Designing a minibinder for an anti-sigma factor antagonist from Acidobacteriota

Target sequence: MGEIVSISGRVAIDTSSRMRDRLADALRSKPDALTIDLTQVDYMDTSGLATLIEAMRLARQQNTELLLRGVQEQPRYLLRVSDLDRVFPIEEDAKP

Starting binder: PPRPRRLRERVLVYAALFPALAYFSGDGARPIAQEYEDFIARNPGLDDEELDAIGMEFIDRLLA

In silico complex, binder last:
Amino acid sequence: MGEIVSISGRVAIDTSSRMRDRLADALRSKPDALTIDLTQVDYMDTSGLATLIEAMRLARQQNTELLLRGVQEQPRYLLRVSDLDRVFPIEEDAKP
Amino acid sequence: PPRPRRLRERVLVYAALFPALAYFSGDGARPIAQEYEDFIARNPGLDDEELDAIGMEFIDRLLA
């Protein structure tokens, strides 16, 4: 069974713990897949990256397939510059 | 291939990322992030290319 978590707004040091909690909650049921929908996230800093890494570690420990969806320009740049775009499978963007 | 500006940016990202992992994370990620911080502290003369390579190696260990 697959889970989808949609994040909105800025992902930064003061909001990343909420994102972490939502991802941990979704992973608690040990789904076959988790999609993190970042369509409404226009900004992410390194605390957001840490949150994504932790989610990937947990997903791999329980064999949950993790995917990113709707990665916008700035978060995409952050993933690319940190070479983490090679780690996170990015689903092709849904066109409006 | 990365440009010089991208190398510096990646090094700065790693410098912020590993303390965040050490602070946020549970038992699995915290020891690896701590090891990164200890290594950097013991080797203050590393240049950007060395810091980048070490950061990427520790990322691979986190996700192994």

Every structure and binding effect described here is computed rather than measured.

1. Q: Would F24D/L51K tighten or loosen the grip on the target? A: Neither, likely: predicted binding is about the same. In a binder loop, Phe24 rests against the target's Ile13 and Ser47, and its backbone hydrogen-bonds to Arg20. Asp24 trades these contacts for a salt bridge with Arg20, perhaps an even exchange. Position 51, in the binder's third helix, has no steady contact either way. The starting design remains the baseline.

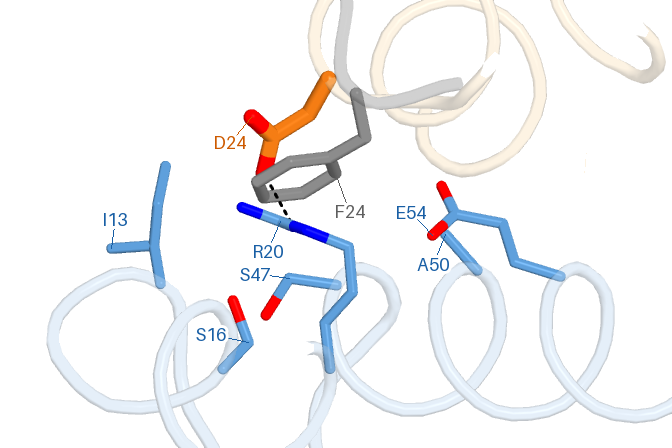
F24D near the target's Ile13, Arg20 and Ser47, with the old side chain gray, the new one orange and target residues blue. Throughout, dashed lines are the polar contacts of just the one model drawn; the text follows the consensus of the predictions, so the two can differ.

2. Q: Should F24S/A29P/I32S be avoided? A: Yes, predicted binding drops sharply, and no reliable pose emerges. Serine removes the Phe24 ring, while the binder's second helix changes at Ala29, which lies against the target's Arg57, and Ile32, which grazes it. Proline may distort that helix, but the mutations can't be judged separately. The baseline stays.

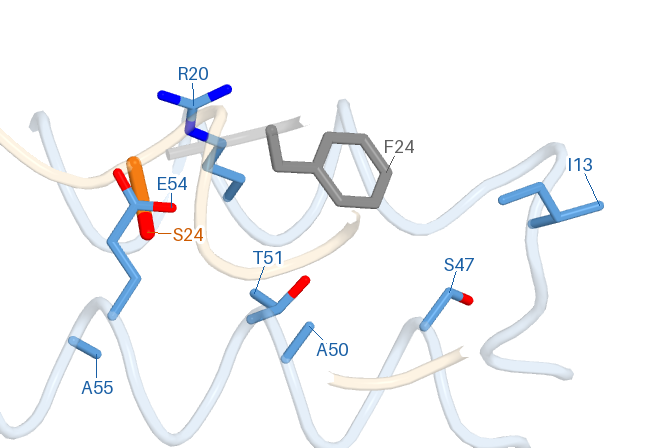
F24S laid onto the earlier pose, near the target's Ile13, Arg20 and Ser47.

3. Q: If R6Q/A16S/I32L were the only difference from the baseline, would binding remain the same? A: Yes, roughly, in the prediction. In the binder's first helix, Gln6 removes a positive charge near the target's Arg80, and Ser16 keeps alanine's contact with the target's Thr46 while adding a hydrogen bond. Leu32 loses the faint touch on Arg57. The added bond and relieved repulsion bring no net gain, so the baseline stays.

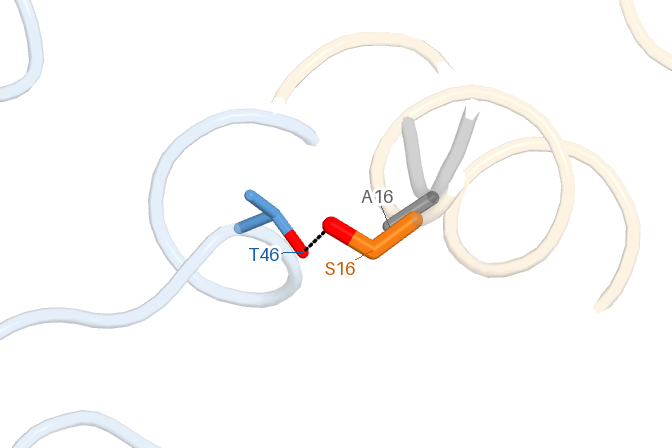
A16S beside the target's Thr46.

4. Q: Would R6E/E9D/V13K tighten or loosen the grip? A: Loosen it, the prediction says. The binder's Glu6 turns repulsion from the target's Arg80 into a salt bridge. The shorter Asp9 still hydrogen-bonds to the target's Tyr77 but no longer nestles against it. Lys13 replaces a lightly touching valine and presses on the target's Leu78 and Val81, while the binder's Tyr14 loses its hydrogen bond to the Ser82 backbone. Placing a charge against hydrophobic residues may cost more than the salt bridge earns. The set is dropped.

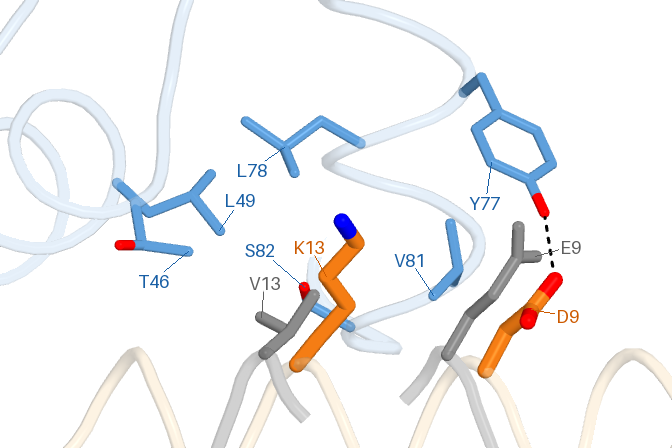
V13K and E9D near the target's Tyr77, Leu78, Val81 and Ser82.

5. Q: Should F24D/D52S be avoided? A: No, it boosts predicted binding and becomes the baseline. Asp24 again gives up phenylalanine's contacts, this time only brushing the target's Arg20. Position 52, in the binder's third helix, has no steady contact before or after, though the binder's nearby Met56 now meets the target's Asp83. F24D also appeared in the neutral first trial, so its companion mutation may matter, but the contacts don't clearly explain the gain.

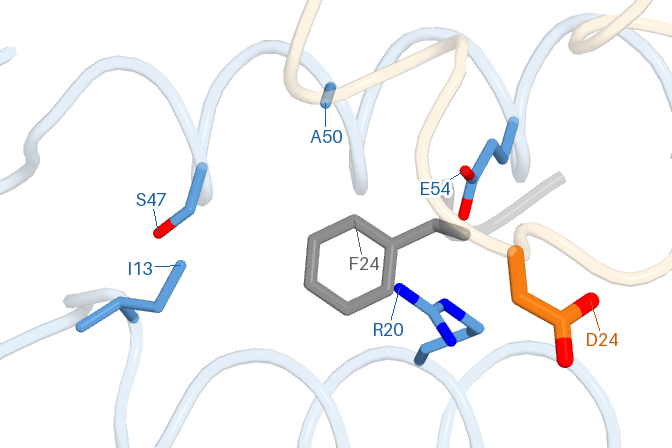
F24D near the target's Ile13, Arg20 and Ser47.

6. Q: If G28Q/I59W were the only difference, would binding remain the same? A: No, it is predicted to decrease. Gln28, in the binder's loop, loses glycine's slight contact with the target's Arg57. In the third helix, Ile59 touches the target's Leu84, whereas Trp59 also reaches Ile53 and Val87 and hydrogen-bonds to the Ser82 backbone. New contacts appear around Val81 and Asp83 too, but the binder's Leu17, Ala29 and Leu63 lose hold of Ile53, Arg57 and Val87, respectively. The big ring may be crowding out its neighbors. The baseline stays.

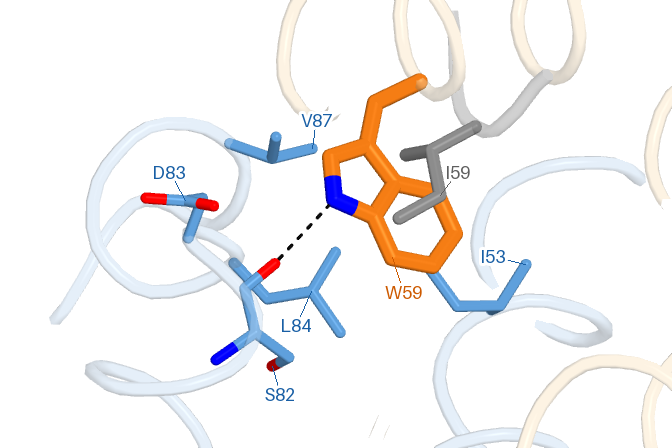
I59W among the target's Ile53, Ser82, Leu84 and Val87.

7. Q: Would R10A/D27S tighten or loosen the grip? A: Probably neither, as modelled binding hardly moves. The binder's Ala10 still touches the target's Val81 but loses arginine's hydrogen bond to its backbone. In the loop, Asp27 only skims the target's Glu54 and Arg57, while Ser27 settles against them and Leu58, with backbone hydrogen bonds to Arg57 and Gln61. A loss at one site may offset a gain at the other. Neither mutation is kept.

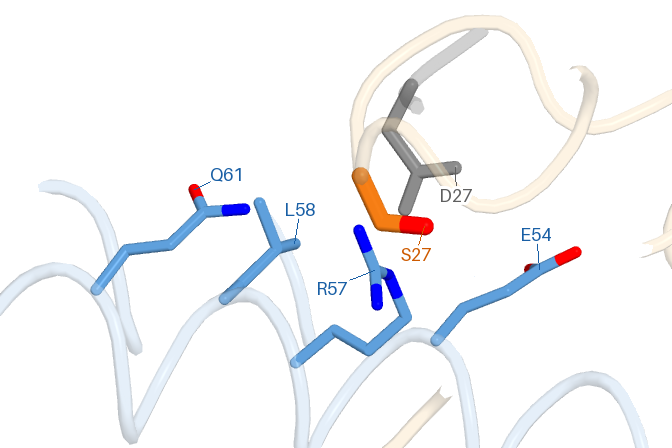
D27S near the target's Glu54, Arg57, Leu58 and Gln61.

8. Q: Should E9G/A16T/R61W be avoided? A: Yes, predicted binding falls steeply, with no trustworthy pose. Gly9 lacks the side chain that hydrogen-bonded to the target's Tyr77 and touched Val81. Thr16 adds a branch where alanine met the target's Thr46, and Trp61 replaces an arginine that scarcely reached the target's Arg57. Glycine and threonine also suit helices less well, so the binder's first helix may suffer. The baseline stays.

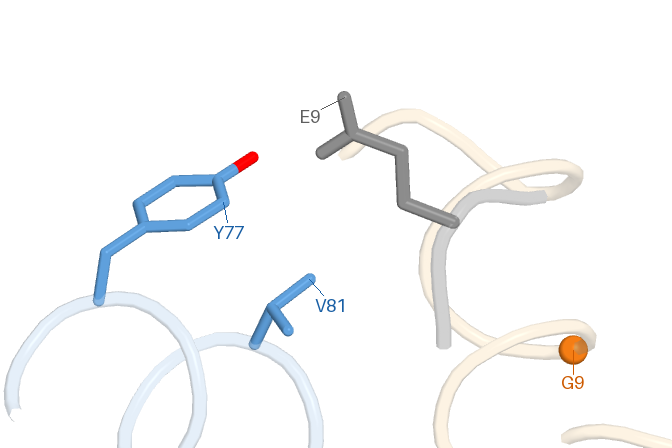
E9G laid onto the earlier pose, beside the target's Tyr77 and Val81.

9. Q: If P1S/Q34A/M56Q were the only difference, would binding remain the same? A: No, the prediction has it increasing, and this becomes the baseline. Binder positions 1 and 34 have no steady target contact before or after. The binder's Met56 merely leaned on Asp83, in a target loop, whereas Gln56 hydrogen-bonds to it. An amide suits a carboxylate, making this a plausible but unisolated source of the gain, which comes despite the binder's Arg6 sitting near the target's Arg80 again.

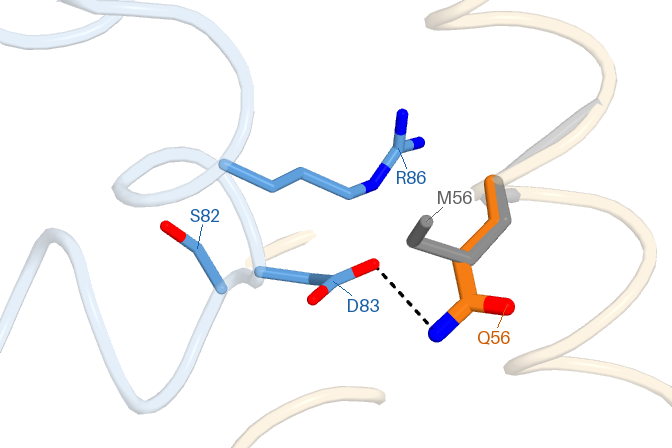
M56Q near the target's Ser82, Asp83 and Arg86.

10. Q: Would I59L/L62M/L63W tighten or loosen the grip? A: Loosen it greatly in the prediction, which finds no convincing pose. At the end of the binder's third helix, Ile59 touches the target's Leu84, Leu62 makes a backbone hydrogen bond to Arg57, and Leu63 fits against the target's Met56 and Val87 while its backbone bonds to Arg60. Reshaping them together, especially with a bulky tryptophan, may spoil a close hydrophobic fit. The baseline stays.

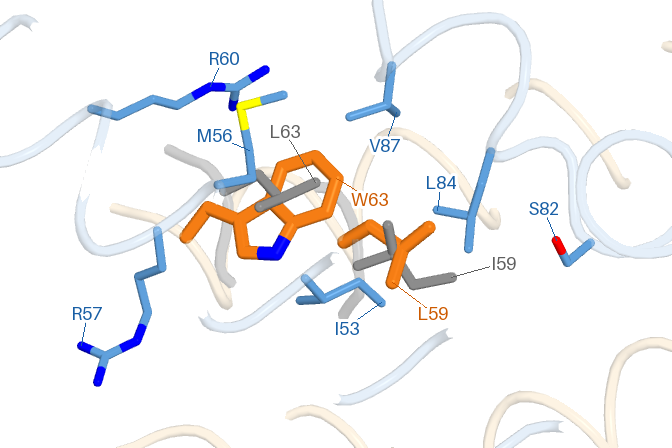
L63W and I59L near the target's Met56, Arg60, Leu84 and Val87.

11. Q: Should L17Y/I32K/L63M be avoided? A: Yes, predicted binding plunges, and the pose becomes uncertain. The binder's Leu17 sits against Leu49, Ala50 and Ile53 on a target helix, a nonpolar patch where tyrosine may be too large. Met63 changes the shape that fitted the target's Met56 and Val87, and Lys32 puts a positive charge near the target's Arg57. Any of these could contribute, and none is kept.

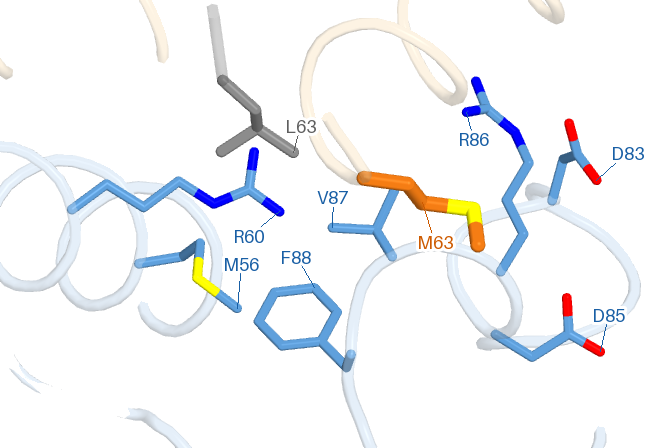
L63M laid onto the earlier pose, near the target's Met56, Arg60 and Val87.

12. Q: If S25M/A29I/E37Q were the only difference, would binding remain the same? A: No, computed binding increases, giving a new baseline. The binder's Ser25 and Ala29 only just reached the target. Met25 now lies along the target's Ala50 and Glu54, and Ile29 against Glu54 and Arg57. Larger nonpolar side chains can cover the carbon stems of charged residues, which may explain the gain. The binder's loop also swaps a backbone hydrogen bond from Gly28 to Arg57 for one from Gly26 to Glu54. Position 37 stays without steady contact.

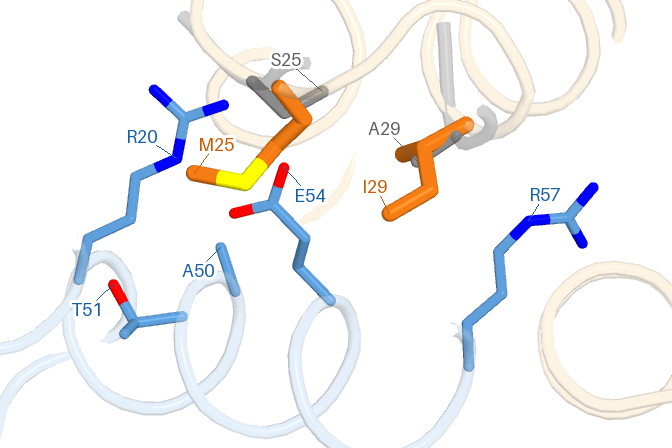
S25M and A29I near the target's Ala50, Glu54 and Arg57.

13. Q: Would R6K/L21A tighten or loosen the grip? A: Loosen it, by a large predicted margin. The binder's Leu21 covered the target's Ala50 and Ile53, but Ala21 makes no steady contact. Lys6 loses arginine's faint contacts, and the binder's Arg10 slips off the target's Asp83. Since position 6 took glutamine in a neutral trial, the missing leucine is the likelier cause. The baseline stays.

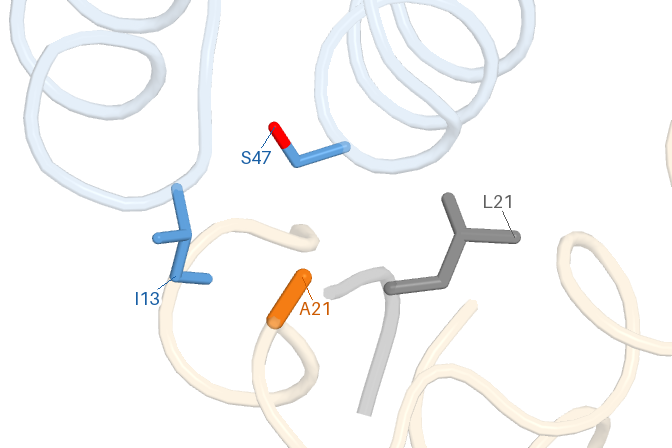
L21A with the old binder laid onto the new pose, near the target's Ile13 and Ser47.

14. Q: Should E9F/I29D be avoided? A: Yes, predicted binding is much weaker. The binder's Phe9 touches the target's Val81 but loses glutamate's hydrogen bond to Tyr77. Asp29 gives up isoleucine's contacts with the target's Glu54 and Arg57, perhaps repelled by Glu54. The pose shifts, and the binder's loop loses its backbone hydrogen bonds to Arg20 and Glu54. The pair is dropped.

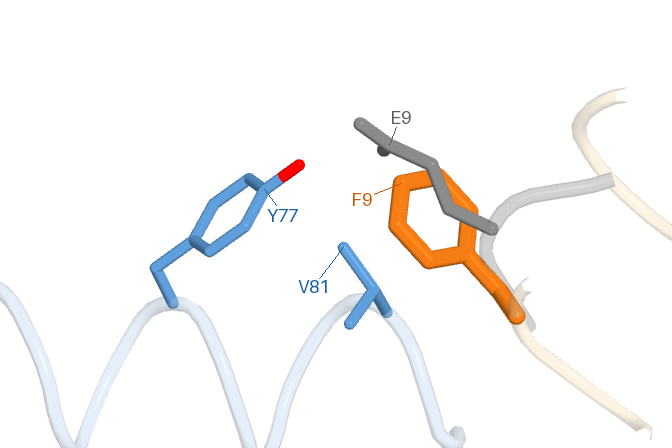
E9F beside the target's Tyr77 and Val81.

15. Q: If R10F/L17Y/Q56M were the only difference, would binding remain the same? A: No, it would decrease sharply in the prediction, leaving no dependable pose. The binder's Arg10 lay along the target's Val81, Ser82 and Asp83 and hydrogen-bonded to the Val81 backbone, which phenylalanine's side chain cannot do. Restoring the binder's Met56 removes the amide that bonded to Asp83, and Tyr17 may again crowd the patch around the target's Ile53. The baseline stays.

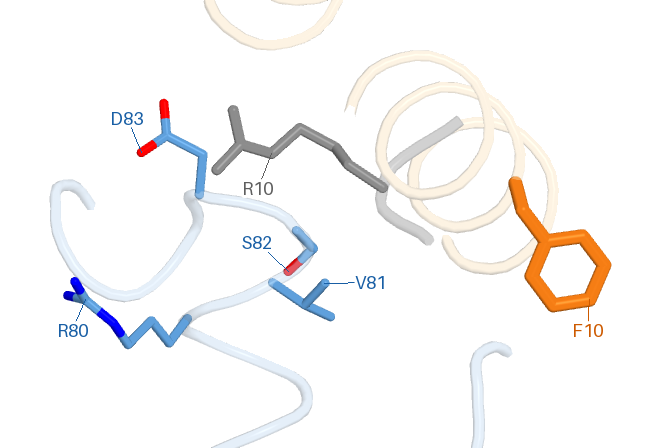
R10F laid onto the earlier pose, near the target's Val81, Ser82 and Asp83.

16. Q: Would E9L/R10W tighten or loosen the grip? A: Loosen it considerably, by prediction. The binder's Leu9 touches the target's Tyr77 without glutamate's hydrogen bond. Trp10 keeps contact with Val81 and Ser82 and moves the backbone hydrogen bond to Ser82, but it loses Asp83. Farther away, the binder's Leu62 leaves the target's Ile53. This edge of the site seems to prefer polar partners to hydrophobic bulk. Neither mutation is kept.

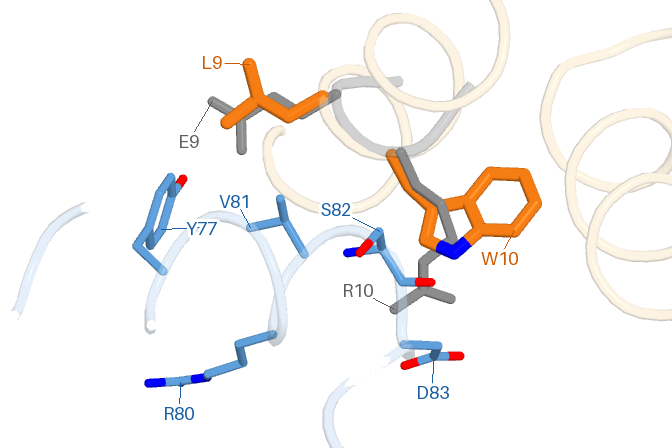
R10W and E9L near the target's Tyr77, Val81, Ser82 and Asp83.

17. Q: Should L17D/L63V be avoided? A: Yes, predicted binding collapses, and no credible pose remains. The binder's Asp17 would put a charge against the target's nonpolar Leu49, Ala50 and Ile53, where shedding water is probably costly. Val63 may be too short to match leucine's reach to the target's Met56, Arg57 and Val87. The baseline stays.

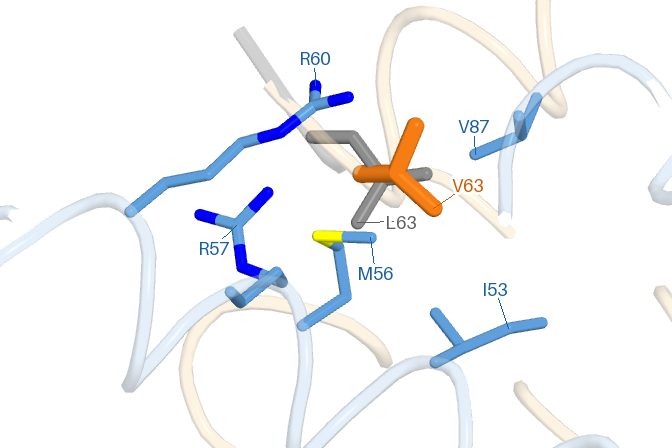
L63V near the target's Met56, Arg57, Arg60 and Val87.

The best design overall comes from trial 12 and carries P1S/F24D/S25M/A29I/Q34A/E37Q/D52S/M56Q. It is predicted to bind far better than the starting design, with a confidently modelled interface.

Final binder: SPRPRRLRERVLVYAALFPALAYDMGDGIRPIAAEYQDFIARNPGLDDEELSAIGQEFIDRLLA

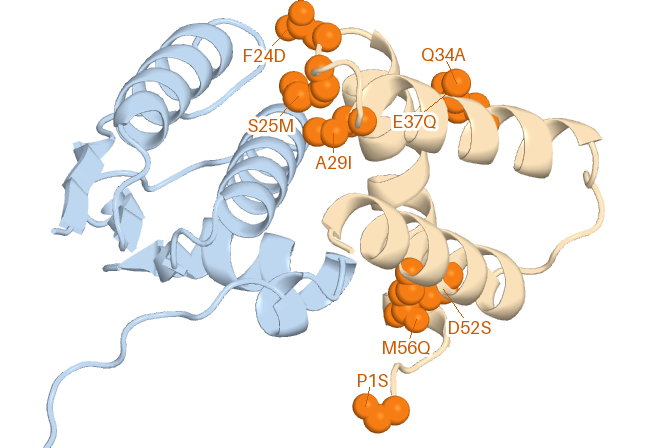
The final complex, with the target pale blue, the binder pale orange and side chains that differ from the start as orange spheres.

So what does this target want? The predictions favor a core of aliphatic side chains: binder Leu17 and Leu21 over the target's Ala50 and Ile53, Ile59 against Leu84, Leu62 against Ile53, and Leu63 against Met56 and Val87. Nonpolar Met25 and Ile29 extend that cover over the target's Glu54 and Arg57, and the smaller Val13 and Ala16 meet Leu78 and Thr46.

Around the core, they favor hydrogen-bonding side chains: binder Glu9 for the target's Tyr77, Tyr14 for the Ser82 backbone, Gln56 for Asp83, and Arg10 for the Val81 backbone, though Ala10 was tolerated alongside D27S. The binder's backbone supplies further bonds to Arg20, Glu54, Arg57 and Arg60.

They disfavor sets that put aromatic rings at binder positions 9, 10, 17, 59 or 63, charges at 13, 17 or 29, or shorter side chains at 9, 21 or 63. Every trial changed several residues at once, so these preferences are inferences, and an added salt bridge or hydrogen bond did not reliably improve predicted binding.